# Reshaping a helical minibinder against UvsY

The starting design is a 71-residue, three-helix minibinder modelled against a helical surface of UvsY, a phage recombination mediator protein.

Target sequence: MWKTDSRLDDDLHDNDSIAIPQLHMKYMEFHNTYSLMKRERELEMKRLVRDKWLYYKGKAPASVYKEMPFDYKLTAKDEISMFIEADEEIQKIQYKIDYIEQVLFFLDGVLRMINNRTYHIKNAIEWKRFQSGM

Starting binder: MDDRRRRRRLRRLLIRILALIDKLTDDQLSEVVNKIIAAGMNGDGHDDVDDFFMDLVETIEAFLDDDDDDD

Predicted complex (target, then binder):
Amino acid sequence: MWKTDSRLDDDLHDNDSIAIPQLHMKYMEFHNTYSLMKRERELEMKRLVRDKWLYYKGKAPASVYKEMPFDYKLTAKDEISMFIEADEEIQKIQYKIDYIEQVLFFLDGVLRMINNRTYHIKNAIEWKRFQSGM
Amino acid sequence: MDDRRRRRRLRRLLIRILALIDKLTDDQLSEVVNKIIAAGMNGDGHDDVDDFFMDLVETIEAFLDDDDDDD
Repeated sequence: MWKTDSRLDDDLHDNDSIAIPQLHMKYMEFHNTYSLMKRERELEMKRLVRDKWLYYKGKAPASVYKEMPFDYKLTAKDEISMFIEADEEIQKIQYKIDYIEQVLFFLDGVLRMINNRTYHIKNAIEWKRFQSGM
Repeated sequence: MDDRRRRRRLRRLLIRILALIDKLTDDQLSEVVNKIIAAGMNGDGHDDVDDFFMDLVETIEAFLDDDDDDD
């Protein structure tokens, strides 16, 4: 005697089918958070570059030069660019942006892998049903 | 400072980690991802990043050694 209702209950107890969509949403939320962090750091970089350009030209507020003296007034665009590229504060923000980009690359890989797990679990369940129904 | 070399090394480590995480359980994967997320919020210097990813590779390898014993 086959238990129709009990068999449906067994088929609905697949925790992996429920847990994987929740995990995918969790990692998509991390991806969104890091995308916003990247945008925030990029805007911070633009502002810092402008402030540093003024600083190396000698046009920053006097309080800035009191804290960080710079006795030269750079006038050539290429010269100012060289000082900005070597500036430690600029390099720290660029390093943070680079790291965030790698985390986003990693999260893209994780999301692809989770999709593959869903596919493999679905195929295994269908194979078991096929064997049982026969 | 050679940012291009640093980016390439980090990318290579992440590709290797991605190749290994397919064998992790969902709980182990969540631990790895949480560590990477936390490091991104606290990471400030290159030494922290390099040491962190080397420790992460060791953690993943330890997870896989435990799984191999079951198999």

The binder's first helix lays Leu14, Leu18 and Ile21 along the target's Phe105, Phe106, Val110 and Met113. Its second sets Val33, Ile36 and Ile37 against the target's Tyr27, Phe30, Tyr34 and Phe106, and its third reaches target Tyr95 and Tyr99. Salt bridges join binder Arg7 to target Asp98, and binder Asp26 to target Arg117.

Every structure and effect here is a computed prediction, untested by experiment. All substitutions are in the binder, and each mutant is compared with the running best, initially the starting design.

## Asp22Ala, Asp26Tyr, Gly40Ala and Val49Lys

Together, these substitutions are predicted to weaken binding greatly. The mutant has no reliable placement, so only the old contacts offer clues. Binder Asp26 gives up its salt bridge, and a charged lysine replaces the valine beside target Tyr95 and Tyr99. Either could be costly.

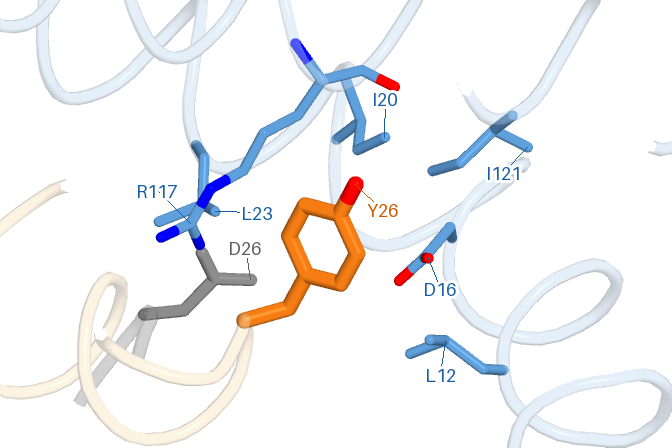
Asp26Tyr near target Asp16, Leu23 and Arg117, with the old side chain gray, the new one orange and target residues blue. Each close-up shows one of several predicted models, with close polar atoms joined by dashes; the text goes by what most predictions agree on, which may be fewer bonds.

## Leu18Ala, Ile21Val, Ile36Pro and Phe53Leu

Probably, this combination leaves the binder holding the target far less tightly, and its position becomes uncertain. Leu18Ala and Ile21Val trim side chains that cover target Phe106, while proline may disrupt the second helix.

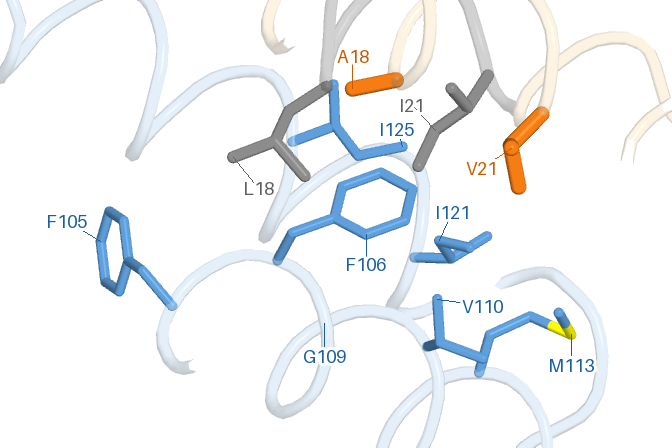
Leu18Ala and Ile21Val with target Phe105, Phe106, Val110 and Met113.

## Met1Gln, Leu18Asn and Val49Ala

From what the model says, these changes likely diminish binding sharply, leaving no dependable complex. Binder Met1 has no lasting contact to lose. I suspect Leu18Asn, which puts a polar amide where leucine meets target Phe105 and Phe106, although Val49Ala also removes nonpolar surface.

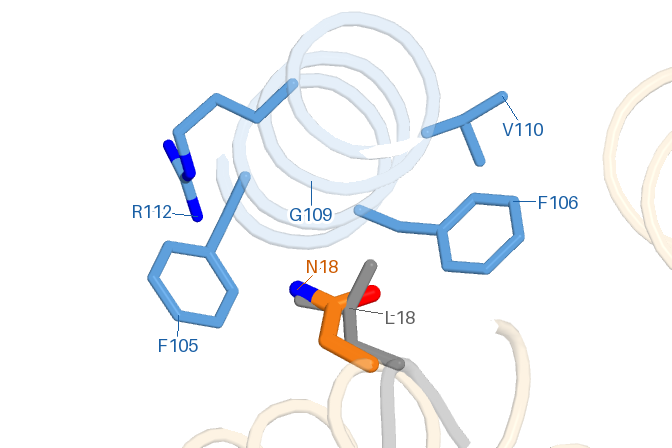
Leu18Asn beside target Phe105, Phe106 and Gly109.

## Leu29Val and Phe53Pro

If Leu29Val and Phe53Pro are introduced, binding is expected to stay about the same. The valine keeps target Met113 and trades Tyr27 for Val110, while the proline lets go of target Tyr99. A salt bridge appears between binder Asp44 and target Arg41, perhaps offsetting lost contacts with target Gln102. The starting design stays the running best.

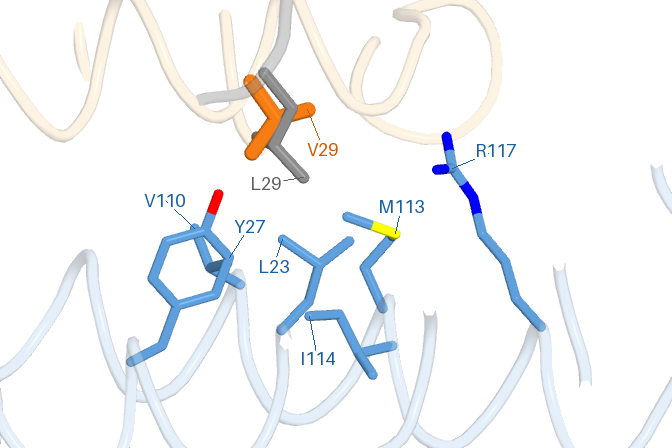
Leu29Val among target Tyr27, Val110 and Met113.

## Asp26Glu and Ile36Thr

This pair markedly weakens predicted binding, and the model cannot dock the mutant with confidence. Glutamate preserves the negative charge near target Asp16. Threonine brings a hydroxyl to where isoleucine touches target Val103 and Phe106, plausibly a poor match for that greasy surface.

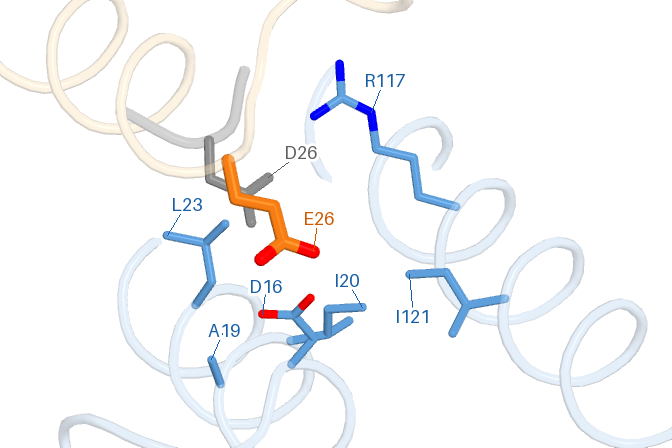
Asp26Glu near target Asp16, Leu23 and Arg117.

## Leu10Val, Leu29Ala, Ile37Leu and Gly40Phe

In the model, these four probably leave the binder gripping about as tightly, and none is kept. Binder Phe40 adds side-chain contact with target Tyr99, Val103 and Phe106, and binder Leu37 stays against target Phe30 and Leu107. However, binder Ala29 abandons target Tyr27 and Met113, and the first helix loses some aromatic contact. Gains and losses may cancel.

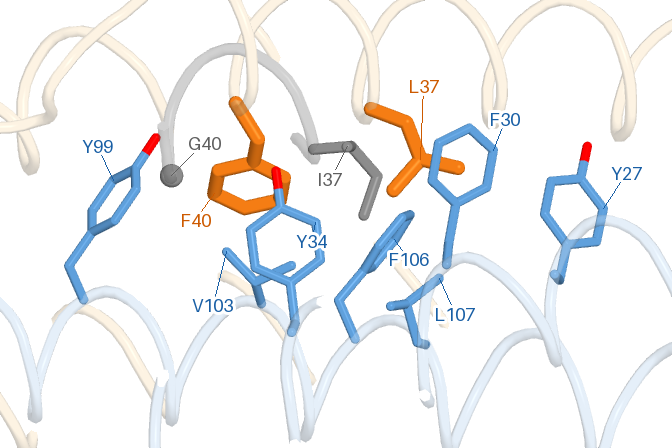
Ile37Leu and Gly40Phe with target Phe30, Tyr99, Val103 and Phe106.

## Ile36Lys and Phe52Tyr

The model suggests that these two likely diminish binding severely, with no trustworthy pose remaining. Binder Phe52 only grazes target Tyr99, so the lysine is the stronger suspect: it brings a charge toward target Val103 and Phe106.

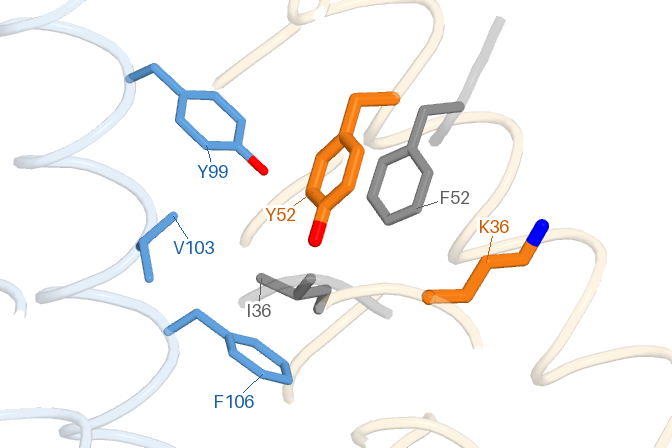
Ile36Lys and Phe52Tyr, laid onto the earlier design's pose, near target Tyr99, Val103 and Phe106.

## Leu14Arg, Leu29Ala, Gly45Phe and Asp51Ala

If these are introduced, binding is predicted to weaken substantially, and the placement becomes unreliable. Binder Leu14 lies against target Gln102, Phe105 and Phe106, and Leu29 against Tyr27 and Met113, so two helices lose a contacting leucine at once. Leu29Ala was tolerated earlier, and the contacts single out no culprit.

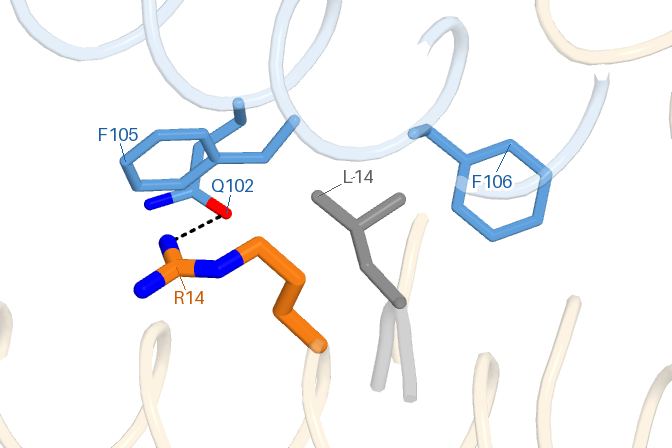
Leu14Arg beside target Gln102, Phe105 and Phe106.

## Arg11Phe and Ile21Val

Arg11Phe with Ile21Val weakens computed binding and leaves the pose in doubt. Phenylalanine cannot make the arginine's hydrogen bond to target Gln102, and valine offers less surface to target Phe106, Val110 and Met113. Either might be responsible.

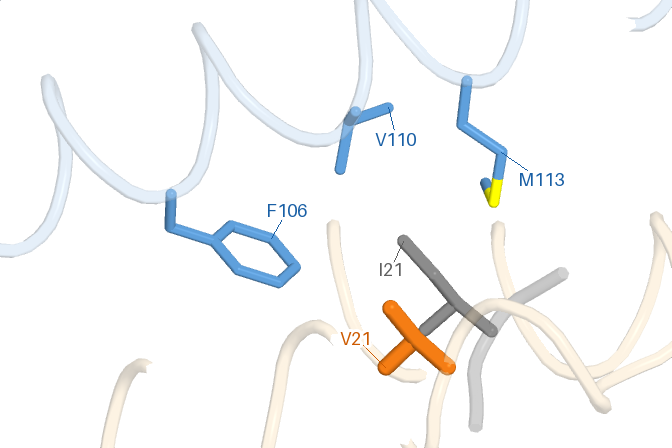
Ile21Val with target Phe106, Val110 and Met113.

## Gly40Ala and Asp68Ala

Probably, this pair leaves the binder less tightly bound, without a well-defined placement. The backbone of binder Gly40 hydrogen-bonds to target Tyr99, while binder Asp68 has no persistent contact. Crowding is an unconvincing explanation, since phenylalanine fitted at position 40, and the contacts suggest no other.

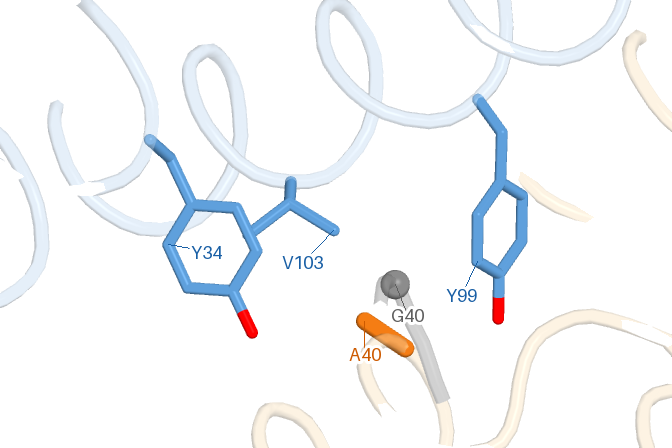
Gly40Ala near target Tyr34, Tyr99 and Val103.

## Met1Asn, Asp26His and Phe53Leu

From what the model says, these three likely enhance binding. Binder His26 rests against target Asp16 and Leu23, while neither Asn1 nor Leu53 holds a steady contact. Removing the repulsion between two aspartates may be worth more than the lost salt bridge to target Arg117, though that change is not isolated. This mutant becomes the running best.

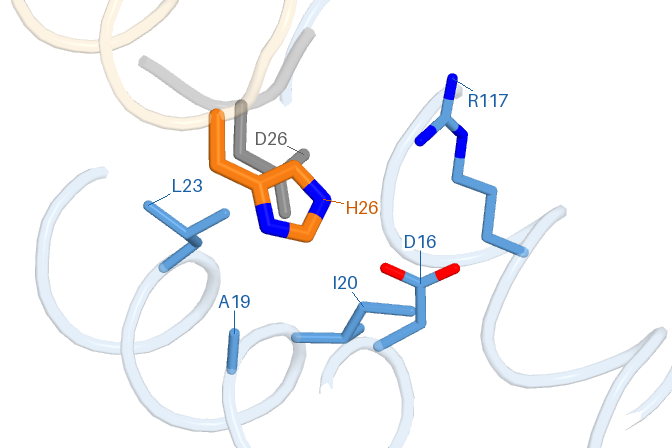
Asp26His among target Asp16, Leu23 and Arg117.

## Ser30Tyr and Val33Tyr

If both tyrosines are introduced, binding is expected to weaken greatly, and no convincing complex forms. Binder Ser30 hydrogen-bonds to target Lys26, and binder Val33 nestles among target Tyr27, Phe30 and Phe106. The large rings may not fit.

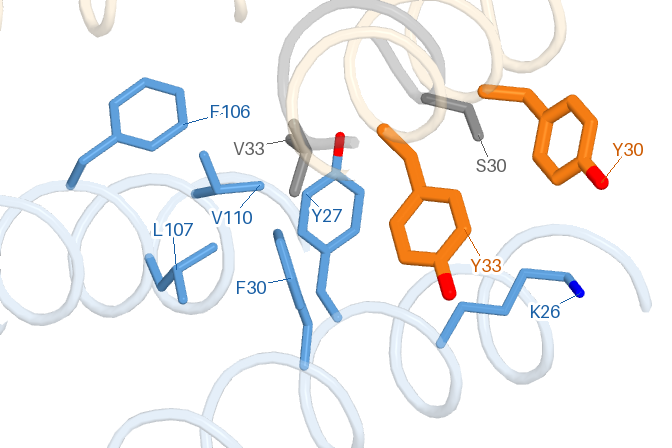
Ser30Tyr and Val33Tyr with target Lys26, Tyr27, Phe30 and Phe106.

## Ile17Ala and Val33Pro

These substitutions are predicted to weaken binding heavily, leaving the binder's position unresolved. Both original side chains touch target Phe106. Alanine shortens one, and proline at the other removes a backbone hydrogen-bond donor from the second helix, possibly distorting it.

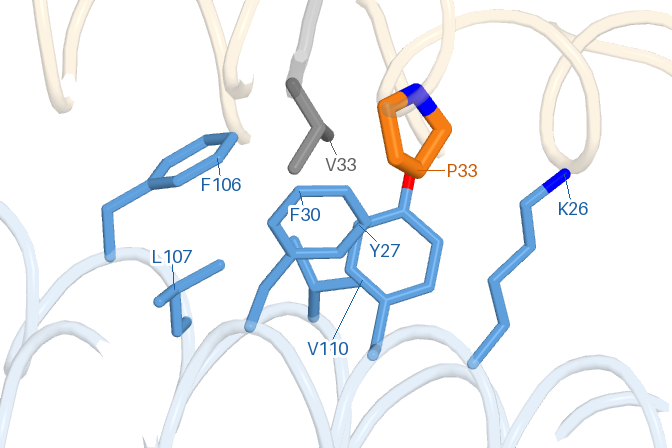
Val33Pro near target Tyr27, Phe30 and Phe106.

## Leu14Arg and His26Phe

According to the model, this pair probably leaves the binder holding on more tightly. Binder Phe26 leaves target Asp16, keeps Leu23 and reaches Ile20, Ile114 and Arg117, a largely nonpolar pocket that should suit its ring. Binder Arg14 hydrogen-bonds to target Gln102 and lies along Phe105, so its earlier poor showing evidently depended on context. Binder Leu29 gains target Val110 and Ile114, although the salt bridge to target Asp98 disappears. Both substitutions are carried forward.

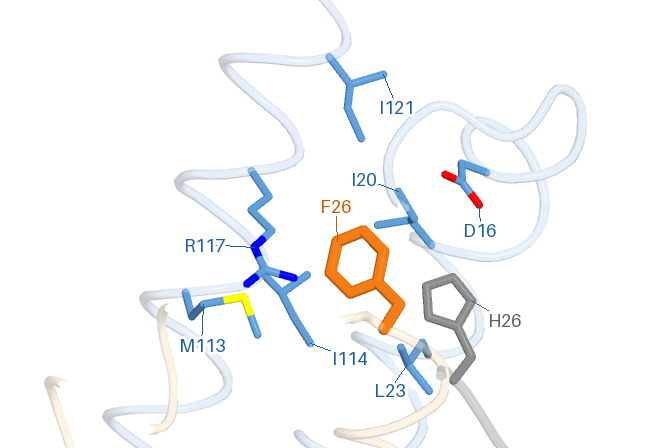
His26Phe among target Ile20, Leu23, Ile114 and Arg117.

## Ile36Val and Gly45His

The prediction is that Ile36Val with Gly45His likely enhances binding. By now binder Ile36 has no steady contact, whereas valine meets target Phe106. Unlike the earlier threonine and lysine, it is wholly nonpolar. Binder His45 leans on target Tyr99, which glycine only brushed. These gains apparently outweigh lost contacts with target Phe30, Tyr34 and Leu107, and both substitutions join the running best.

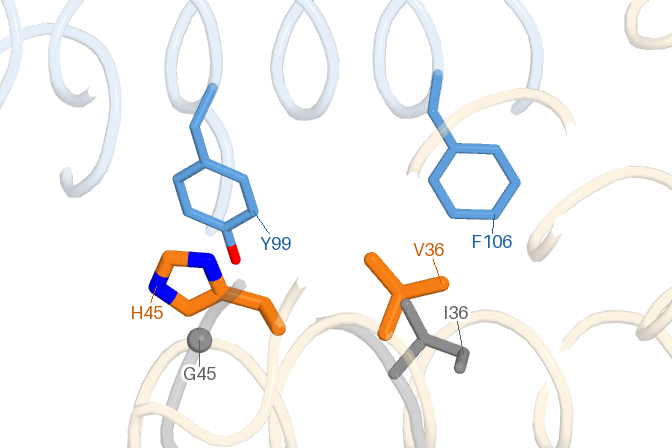
Ile36Val and Gly45His with target Tyr99 and Phe106.

## Phe26His and Asp27Arg

If these two are introduced, predicted binding stays about the same. Histidine keeps target Ile20 and Arg117 but loses Met113 and Ile114, and binder position 27 makes no stable contact either way. This cautions against crediting the earlier gain to phenylalanine alone. The running best is unchanged.

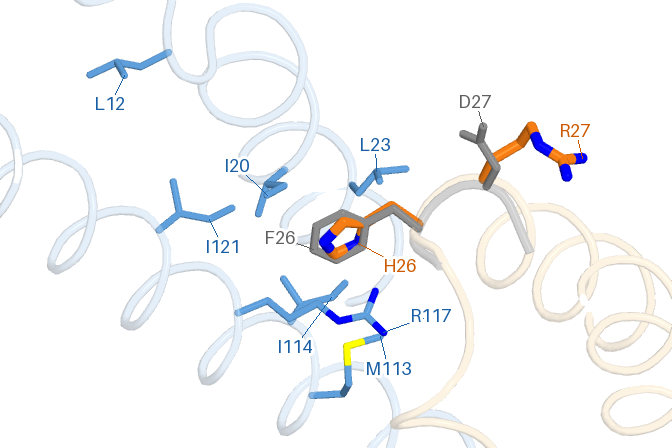
Phe26His and Asp27Arg near target Ile20, Met113, Ile114 and Arg117.

## Gly40Phe, Met41Glu, Asp55Ala and Leu56Ile

This set strengthens modelled binding. Where glycine hardly reached the target, binder Phe40 fills a hydrophobic hollow lined by target Tyr34, Met37, Tyr99, Ile100 and Val103. Binder Glu41 hydrogen-bonds to target Tyr34, which methionine merely skimmed. Binder Ile56 keeps target Phe106, and Ala55 makes no lasting contact. The ring is a tempting explanation, but it brought no net gain in its earlier combination, so its partners may matter. All four are kept.

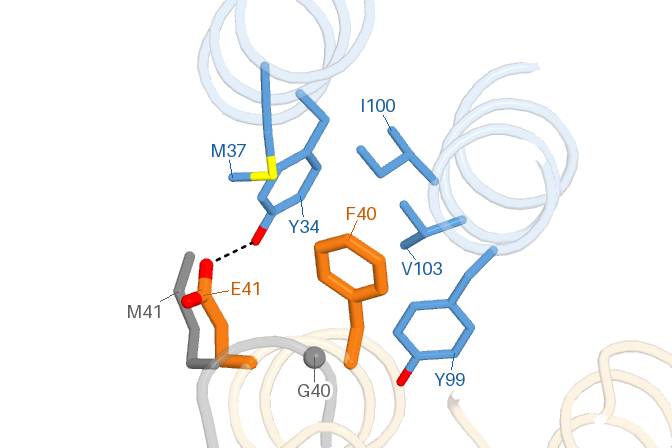
Gly40Phe and Met41Glu among target Tyr34, Met37, Tyr99, Ile100 and Val103.

## Ile21His, Asp22Glu and Val33Thr

Probably, these three leave the binder attached about as tightly. Binder His21 retains target Phe106, Gly109 and Met113 but loses Val110, while binder Glu22 adds Met113. Threonine, shaped much like valine, preserves its contacts. A new hydrogen bond from binder Ser30 to target Tyr27 may offset reduced packing around target Tyr34. None is carried forward.

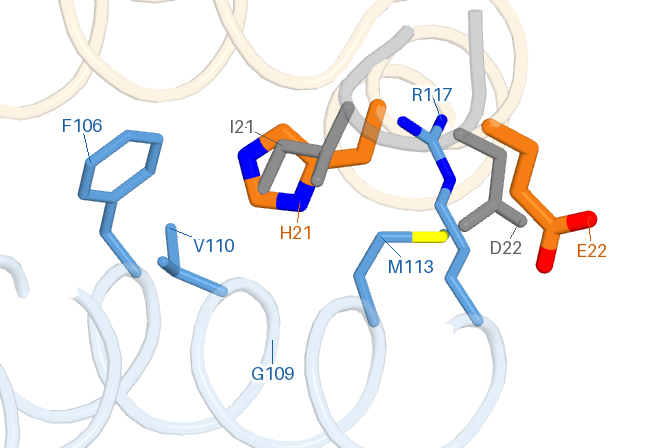
Ile21His and Asp22Glu with target Phe106, Val110, Met113 and Arg117.

## The final design

The best design overall carries Met1Asn, Leu14Arg, Asp26Phe, Ile36Val, Gly40Phe, Met41Glu, Gly45His, Phe53Leu, Asp55Ala and Leu56Ile. It is predicted to bind far better than the start, with a confidently modelled interface.

Final binder: NDDRRRRRRLRRLRIRILALIDKLTFDQLSEVVNKVIAAFENGDHHDDVDDFLMAIVETIEAFLDDDDDDD

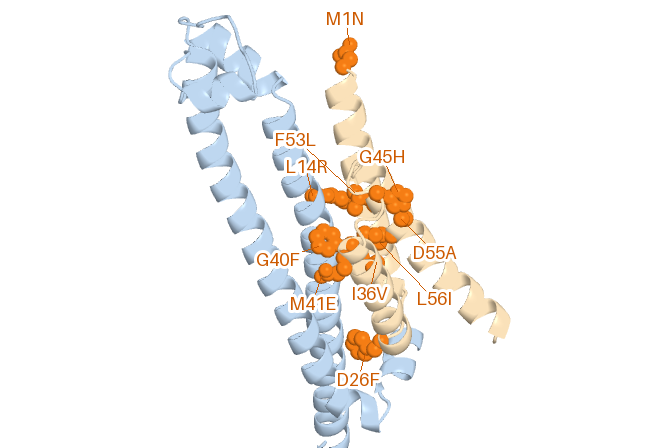
The final complex, with the target pale blue, the binder pale orange and side chains that differ from the start as orange spheres.

## What UvsY wants from a binder

The predictions favor a hydrophobic core over target Phe105, Phe106, Val110 and Met113, supplied by binder Ile17, Leu18, Ile21, Leu29, Val33 and Val36, with Ile37 against target Phe30 and Leu107. Rings flank this core: phenylalanine or histidine at binder position 26, by target Ile20 and Arg117, and phenylalanine at 40, between target Tyr34 and Tyr99. Around the rim, the favored design hydrogen-bonds binder Arg14 to target Gln102, binder Glu41 to target Tyr34, and its backbone to target Arg117 and Tyr99.

Because substitutions came in groups, the warnings are inferences. The predictions argue against an acid at binder position 26, small or polar residues at 18, polar or charged ones at 36, paired tyrosines at 30 and 33, and proline within the second helix.